The target is the mannitol-specific phosphotransferase enzyme IIA component of bacteria.

Target sequence: MKLTNETVLLNQSVATKEEAIRLAGELLVKAGFVSPEYVDAMLEREKLVSTYMGNFLAIPHGTDEAKKHILNSGISLVQVPAGVEFGNGDKPAKVIIGIAGKGDDHLEVLSTVAIAFSEIEVAEQIINASNVDEINAVLEGVEL

Starting nanobody, numbered sequentially along its chain: EVQLVESGGGLVQAGGSLRLSCVASGITIENRLMAWYRQPPGNERDWVATIVREYPVYADSVKGRFTVSRDNAKNTLYLQMNSLEPEDTATYYCWDHSYDIWGQGTLVTVSS

The two are predicted to dock like this:
Amino acid sequence: MKLTNETVLLNQSVATKEEAIRLAGELLVKAGFVSPEYVDAMLEREKLVSTYMGNFLAIPHGTDEAKKHILNSGISLVQVPAGVEFGNGDKPAKVIIGIAGKGDDHLEVLSTVAIAFSEIEVAEQIINASNVDEINAVLEGVEL
Amino acid sequence: EVQLVESGGGLVQAGGSLRLSCVASGITIENRLMAWYRQPPGNERDWVATIVREYPVYADSVKGRFTVSRDNAKNTLYLQMNSLEPEDTATYYCWDHSYDIWGQGTLVTVSS
């Protein structure tokens, strides 16, 4: 998985988790990974239980039923250095990664991101990144 | 049909220990991204811990006291809770982030 300037928003400030999820979802739409209906599904999925995963990471993704709206596998990233509350986490979310996993890719996409952020140093590097290449370098380094 | 069933809750005094179990059916839990959440009485569900493969992450309030693990042969996710405090009183739920499912929960009550 590789992020691009079209799938990353750096240095954002948002007031609510819903704003963060919409930003992450719209990046997925713009990149052609999902149809617009997926964004509403991401918001609905968050209502079931928050997608906050620890270490400043949230991974909004659609409900199981919304997988039909996934055109291609991909991720988006919204960097929010000041943080945004996901409500039931121990820390605010500062990296919001939108997840679109088509078919059998779904678990692998979620797992790759979750493994990377299991080390808080990875989260800190991405929170402090100045460009997309730095973010990609961190994510690729963990996979290797 | 995919199901998650939690068990192992009960009444325990502060400082005590419990181990919760989450038995999965209809899916194989090996390598899956799973989590434990808890809902204190009258409150929203709070994140407790996440695990993918052997990589756990814990909420600050439970770090060092709780351990998440899984037994692939029994298709079971565990939460070992040590040094329990009254603030740990909650219904505990397991969750699979891939299938948008969770179980019915198991109640843990920690008395003073």
């Amino acid at each position: 998985m590789k992020l691009t300037n079209e799938t990353v928003l750096l240095n954002q400030s948002v007031a609510t988790k819903e704003e963060a999820i919409r930003l992450a979802g719209e990046l997925l739409v713009k990149a052609g990974f999902v149809s617009p209906e997926y964004v509403d599904a991401m918001l609905e999925r968050e209502k079931l239980v928050s997608t906050y995963m620890g270490n400043f990471l949230a991974i909004p993704h659609g409900t199981d039923e919304a997988k039909k709206h996934i055109l291609n596998s991909g991720i988006s990233l919204v960097q929010v250095p000041a943080g945004v509350e996901f409500g039931n986490g121990d820390k605010p979310a500062k990296v919001i990664i939108g997840i679109a996993g088509k078919g059998d890719d779904h678990l692998e996409v979620l797992s790759t991101v979750a493994i990377a952020f299991s080390e808080i140093e990875v989260a800190e590097q991405i929170i402090n990144a100045s460009n997309v290449d730095e973010i990609n370098a961190v994510l690729e380094g963990v996979e290797l | 049909e995919v199901q998650l069933v939690e068990s192992g809750g009960g009444l325990v005094q502060a400082g005590g220990s419990l181990r919760l179990s989450c038995v999965a059916s209809g899916i194989t839990i090996e390598n899956r991204l799973m989590a434990w959440y808890r809902q204190p009485p009258g409150n929203e569900r709070d994140w407790v811990a996440t695990i993918v493969r052997e990589y756990p992450v814990y909420a600050d309030s439970v770090k060092g006291r709780f351990t998440v693990s899984r037994d692939n042969a029994k298709n079971t996710l565990y939460l070992q809770m040590n040094s329990l405090e009254p603030e740990d009183t909650a219904t505990y739920y397991c969750w699979d982030h891939s299938y948008d499912i969770w179980g019915q929960g198991t109640l843990v009550t920690v008395s003073s």

All structures and effects described here are predictions from a model rather than measurements, and real binding may differ.

## Round 1: Position 52

The first edit puts tyrosine in place of Val52, in the binder's CDR2, and predicted affinity decreases sharply. Valine rests against Ser111, Ala114 and Ile115 on a target helix, whereas the tyrosine variant cannot be placed with confidence. The ring is probably too large for this site. The starting design remains the baseline.

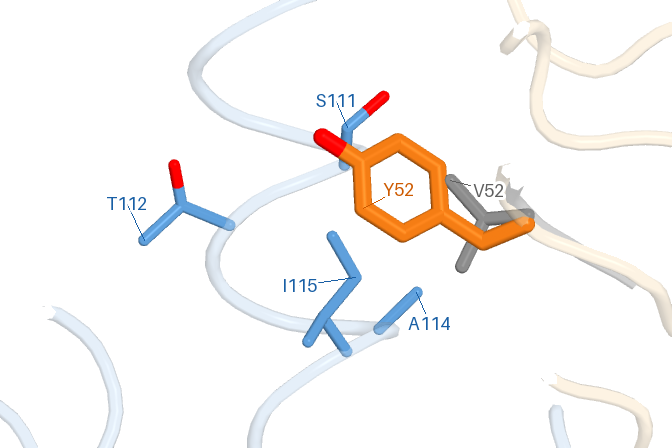
Tyrosine (orange) in place of Val52 (gray), laid onto the earlier pose beside target Ser111, Ala114 and Ile115 (blue). The close-ups each come from a single predicted structure, whose polar contacts are dashed; only those that persist from model to model count as bonds in the text.

## Round 2: Position 53

With isoleucine in place of Arg53, also in CDR2, predicted affinity decreases steeply. Arginine lies against target Ile115, so a hydrophobic replacement might seem suitable, yet it yields no reliable binding arrangement. The site may need length, flexibility or positive charge, all of which isoleucine gives up. The edit is dropped.

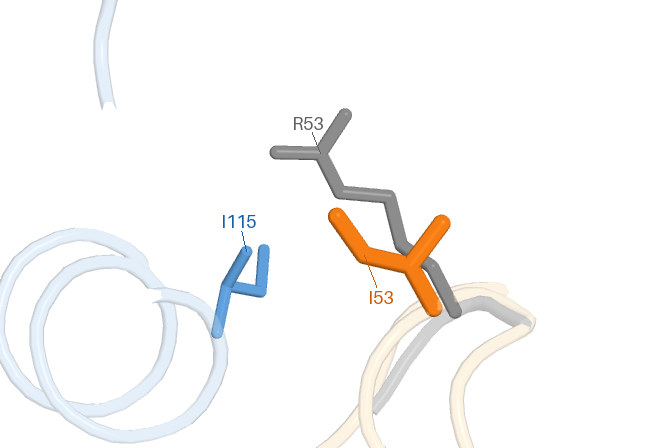
Isoleucine in place of Arg53, laid onto the earlier pose near target Ile115.

## Round 3: Position 55

Glutamate in place of Tyr55, in CDR2, brings a large decrease in predicted affinity. Tyrosine covers target Ile115, and with glutamate the model is unsure where the binder sits. A carboxylate is plausibly a poor neighbor for that nonpolar side chain. Tyrosine stays.

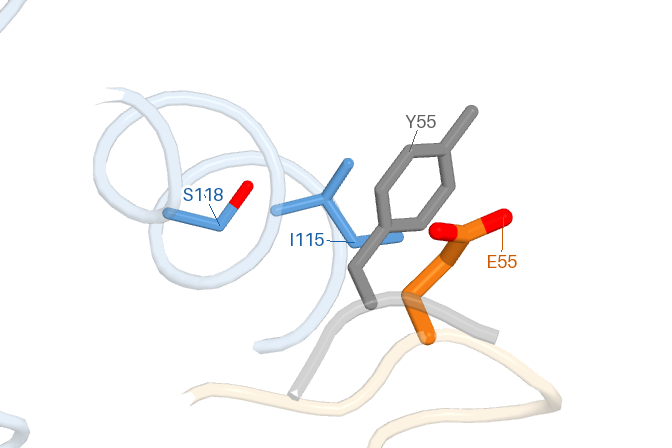
Glutamate in place of Tyr55, with target Ile115 and Ser118.

## Round 4: Position 97

Predicted affinity increases with serine in place of His97, in CDR3. Histidine hydrogen-bonds to target Arg45 and touches Met53. Serine surrenders both contacts, and the position instead makes a backbone hydrogen bond to target His106. Meanwhile, binder Trp95 moves from target Val49 to Met53. Removing the imidazole ring may let the loop settle more comfortably. The Ser97 design becomes the baseline.

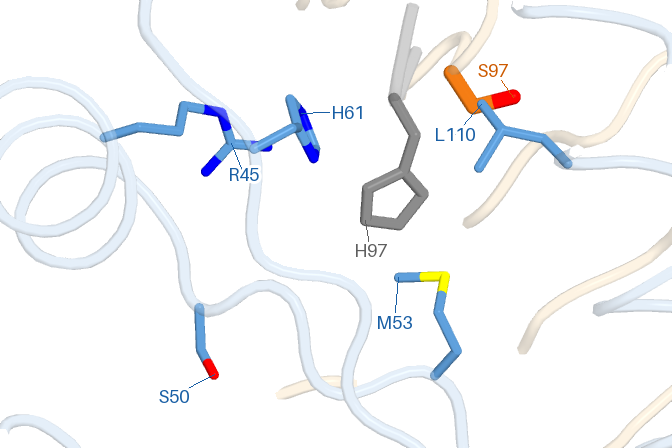
Serine in place of His97, among target Arg45, Met53, His61 and Leu110.

## Round 5: Positions 33 and 97

This round combines alanine in place of Leu33, in CDR1, with aspartate in place of Ser97. Predicted affinity decreases greatly. In the baseline, Leu33 meets target Leu110 and Ala114, and the Ser97 backbone bonds to His106; the variant has no dependable pose. Lost nonpolar surface or an awkwardly placed charge could be responsible, and the two cannot be separated. Neither edit is kept.

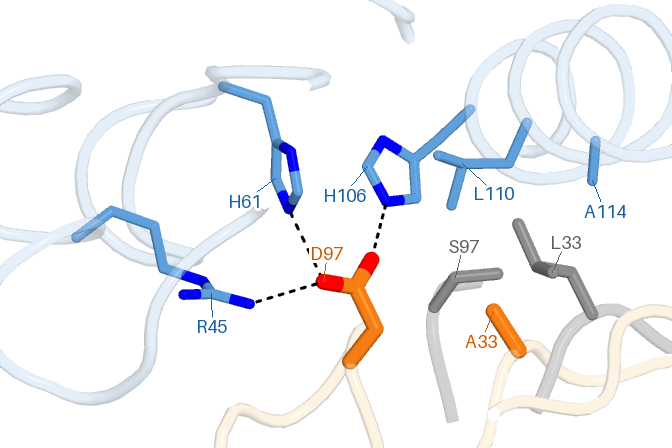
Alanine in place of Leu33 and aspartate in place of Ser97, with target Arg45, His106, Leu110 and Ala114.

## Round 6: Position 52

Isoleucine in place of Val52 causes a steep decrease in predicted affinity. Although only one carbon is added, the fit against target Ser111, Ala114 and Ile115 gives way to an uncertain placement. Together with the tyrosine result, this suggests a tight size limit beside the helix. Valine is retained.

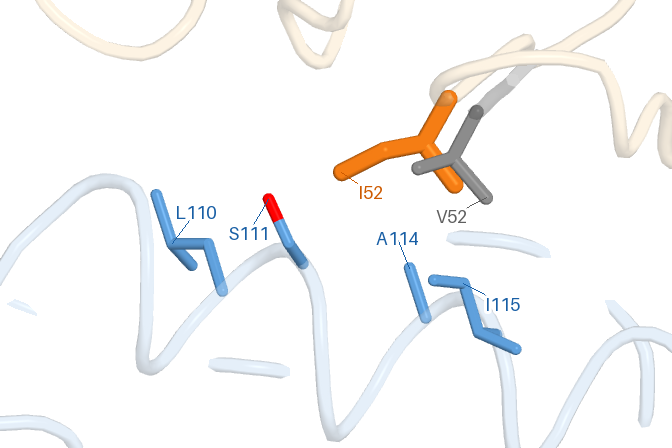
Isoleucine in place of Val52, beside target Ser111, Ala114 and Ile115.

## Round 7: Position 98

With methionine in place of Ser98, in CDR3, predicted affinity increases. Serine only grazes target Lys67, His106 and Leu107, while methionine lies against the loop residues Gly103 and Asp104. Its long, flexible side chain seems to reach surface that serine leaves unused, apparently outweighing the loss of binder Leu33's contact with target Leu110. Met98 joins Ser97 in the baseline.

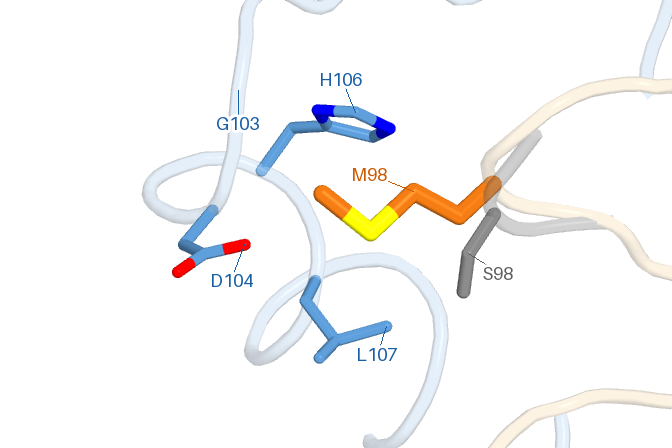
Methionine in place of Ser98, with target Gly103, Asp104, His106 and Leu107.

## Round 8: Position 52

Alanine in place of Val52 leaves predicted affinity essentially unchanged. The methyl group still touches target Ala114 but no longer reaches Ser111 or Ile115. Those two contacts appear dispensable, so the position tolerates shrinking far better than growth. With no clear gain, the baseline keeps valine.

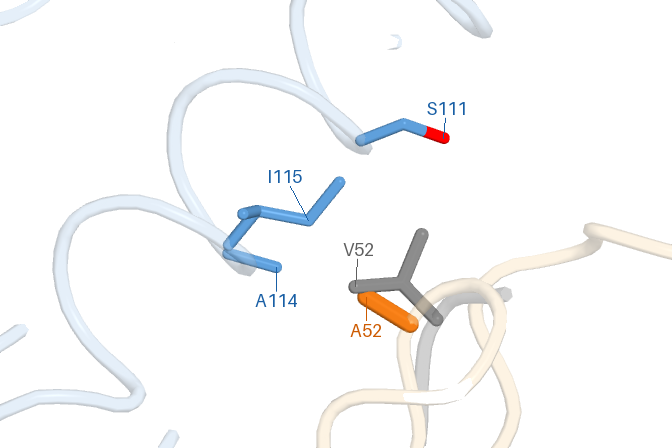
Alanine in place of Val52, facing target Ser111, Ala114 and Ile115.

## Round 9: Position 57

Predicted affinity decreases sharply with leucine in place of Val57, in CDR2. Both side chains meet target Gly54, Asn55 and Ser118, and binder Leu33 even regains target Leu110. The contacts therefore do not explain the loss, although valine's compact shape may matter. The edit is set aside.

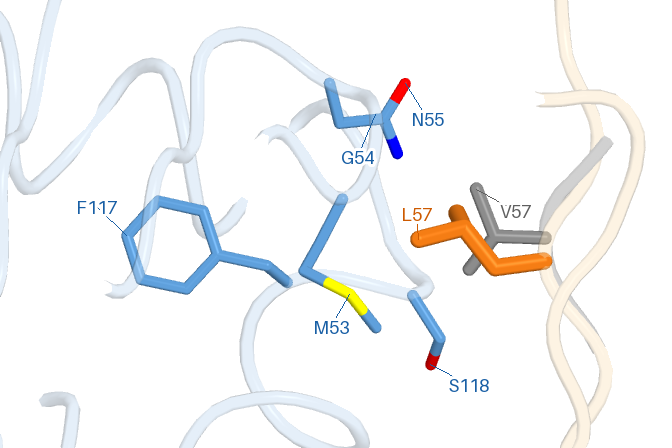
Leucine in place of Val57, near target Gly54, Asn55 and Ser118.

## Round 10: Position 100

Tyrosine in place of Asp100, in CDR3, decreases predicted affinity. Aspartate forms a salt bridge with target Arg45 and a hydrogen bond with His61. Tyrosine still leans on that arginine but makes neither polar interaction, which is the likely cost. Other contacts rearrange, and binder Arg53 loses a hydrogen bond to the backbone of target Leu144. Aspartate stays.

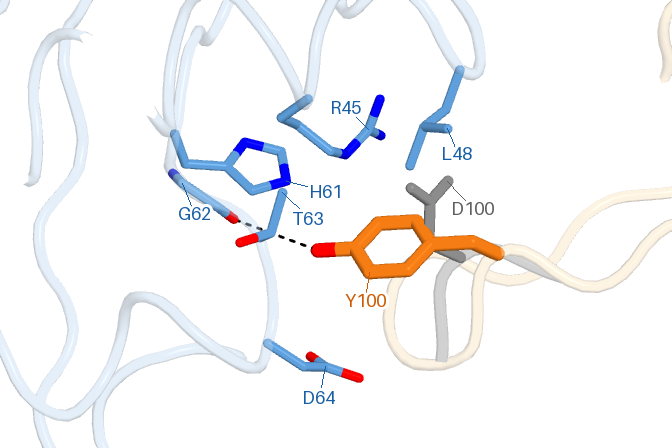
Tyrosine in place of Asp100, with the old binder laid onto the new pose near target Arg45, Leu48, His61 and Asp64.

## Round 11: Position 55

Tryptophan in place of Tyr55 produces a large decrease in predicted affinity. Tyrosine's contact with target Ile115 has no trustworthy counterpart, because the variant's pose is uncertain. Since glutamate also fares poorly, the site may depend on tyrosine's particular size and shape, with aromatic character alone being insufficient. The baseline stands.

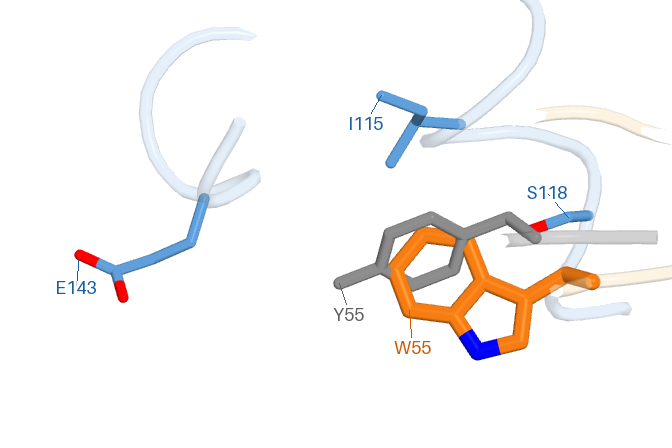
Tryptophan in place of Tyr55, with target Ile115, Ser118 and Glu143.

## Round 12: Positions 33 and 100

Phenylalanine in place of Leu33 comes together with serine in place of Asp100, and predicted affinity decreases heavily. Leucine touches only target Ala114, whereas phenylalanine also reaches Met53, Ile59 and Leu110. Serine hydrogen-bonds to target Arg45 but forfeits the salt bridge and the bond to His61. Broader nonpolar contact does not rescue the pair, though this round cannot apportion the loss. Both edits are discarded.

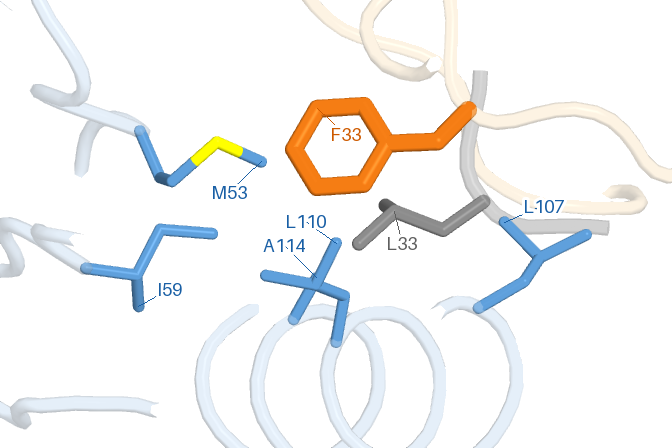
Phenylalanine in place of Leu33, among target Met53, Ile59, Leu110 and Ala114.

## Round 13: Position 100

On its own, serine in place of Asp100 decreases predicted affinity sharply. The salt bridge to target Arg45 and the bond to His61 disappear, leaving serine only brushing Arg45 and Leu48. This edit could account for the previous round's loss, so the effect of Phe33 remains unknown. Serine and tyrosine differ greatly in size but both lack charge, which points to the carboxylate as the important feature. Asp100 is retained.

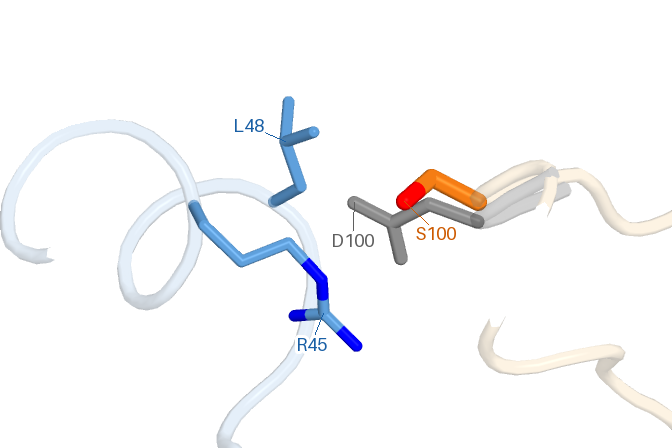
Serine in place of Asp100, with the old binder laid onto the new pose beside target Arg45 and Leu48.

## Round 14: Position 53

Predicted affinity holds about steady with lysine in place of Arg53. In the current baseline, arginine hydrogen-bonds to the backbone of Glu143 and Leu144 at the target's C-terminus, and rests on Leu144. Lysine keeps both interactions with Leu144 and loses the bond to Glu143. Set against the isoleucine result, this suggests that a long, positively charged side chain is what suits the site. Arginine remains in the baseline.

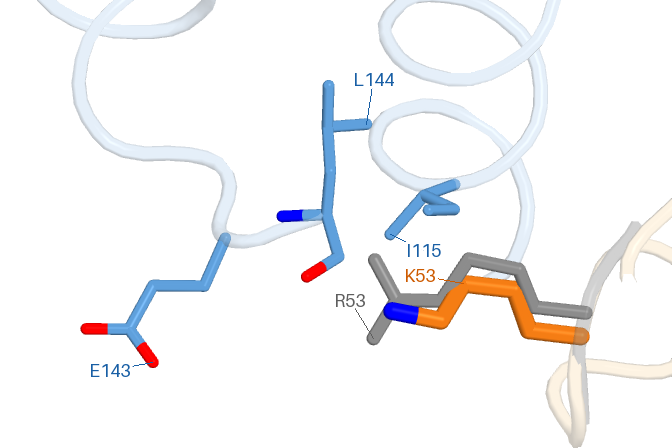
Lysine in place of Arg53, with target Ile115, Glu143 and Leu144.

## Round 15: Positions 52 and 97

Alanine in place of Val52 is paired with leucine in place of Ser97, and predicted affinity increases. The pose shifts. Alanine only skims the target helix that valine rests on. Where Ser97 merely grazes target Leu110, Leu97 makes backbone hydrogen bonds to target Arg45 and His61. Binder Leu33 gains target Met53, and binder Trp47 forms a backbone-to-backbone bond with target Asn88, while binder Arg53 and Met98 let go of target Leu144 and Asp104, respectively.

Alanine alone is neutral on this same baseline, so leucine is the likelier driver, though the two may cooperate. Because its bonds use the backbone, leucine probably acts by repositioning the loop. Both edits enter the baseline.

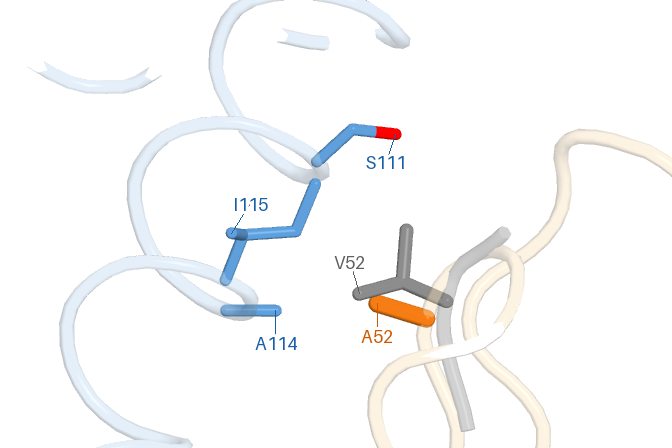
Alanine in place of Val52, opposite target Ser111, Ala114 and Ile115.

## Round 16: Positions 97 and 100

With aspartate in place of Leu97 and asparagine in place of Asp100, predicted affinity decreases greatly. Asp97 takes over the salt bridge to target Arg45 and hydrogen-bonds to His61. Asn100 keeps only the contact with target Leu48, losing its own bridge and a bond to the Asp64 backbone. Binder Met98 also leaves target His61 and Leu110. Neither edit can be singled out, but a bridge from position 97 does not appear to replace the original arrangement. Neither is carried forward.

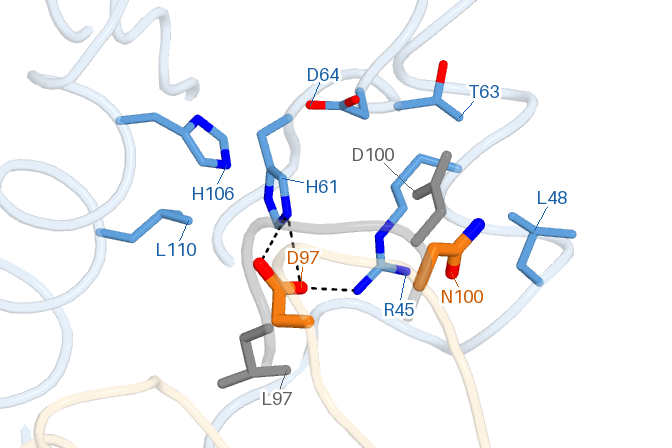
Aspartate in place of Leu97 and asparagine in place of Asp100, with target Arg45, Leu48, His61 and Asp64.

## What the predictions favor

The best design comes from round 15 and differs from the start by Ala52, Leu97 and Met98. Its interface is modelled confidently, and its predicted affinity is much higher.

Final sequence: EVQLVESGGGLVQAGGSLRLSCVASGITIENRLMAWYRQPPGNERDWVATIAREYPVYADSVKGRFTVSRDNAKNTLYLQMNSLEPEDTATYYCWDLMYDIWGQGTLVTVSS

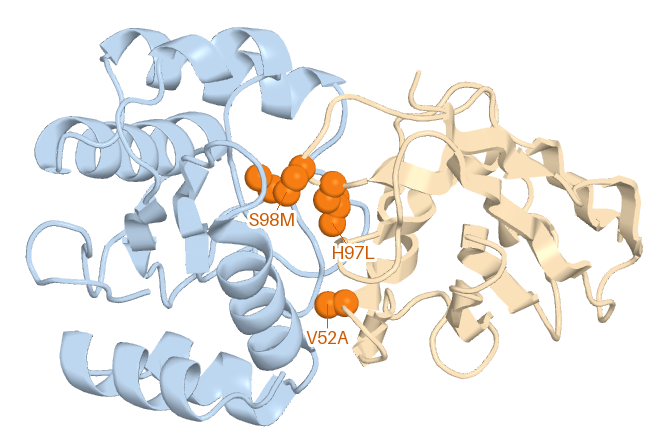
The final complex, with the target pale blue, the binder pale orange and the side chains that differ from the start as orange spheres.

In CDR3, the predictions favor aspartate at 100, paired with target Arg45; every variant lacking it loses predicted affinity. They favor methionine at 98, which finally lies against target His61, Ile99 and Leu110. At 97, serine is preferred to histidine, and leucine does best in combination with Ala52. Aspartate there appears only in unfavorable pairs.

In CDR2, the preferred side chains are alanine or valine at 52, arginine or lysine at 53, tyrosine at 55 against target Ile115, and valine at 57 against target Gly54 and Asn55.

Binder Leu33, Tyr37, Trp47, Thr50 and Trp95 cover the target loop from Val49 to Gly54, and binder Asp60 pairs with target Lys91. None of these is edited alone, so their importance is inferred from contacts.

The predictions argue against adding bulk at 52, 55 or 57, putting isoleucine at 53 or glutamate at 55, and removing the negative charge at 100.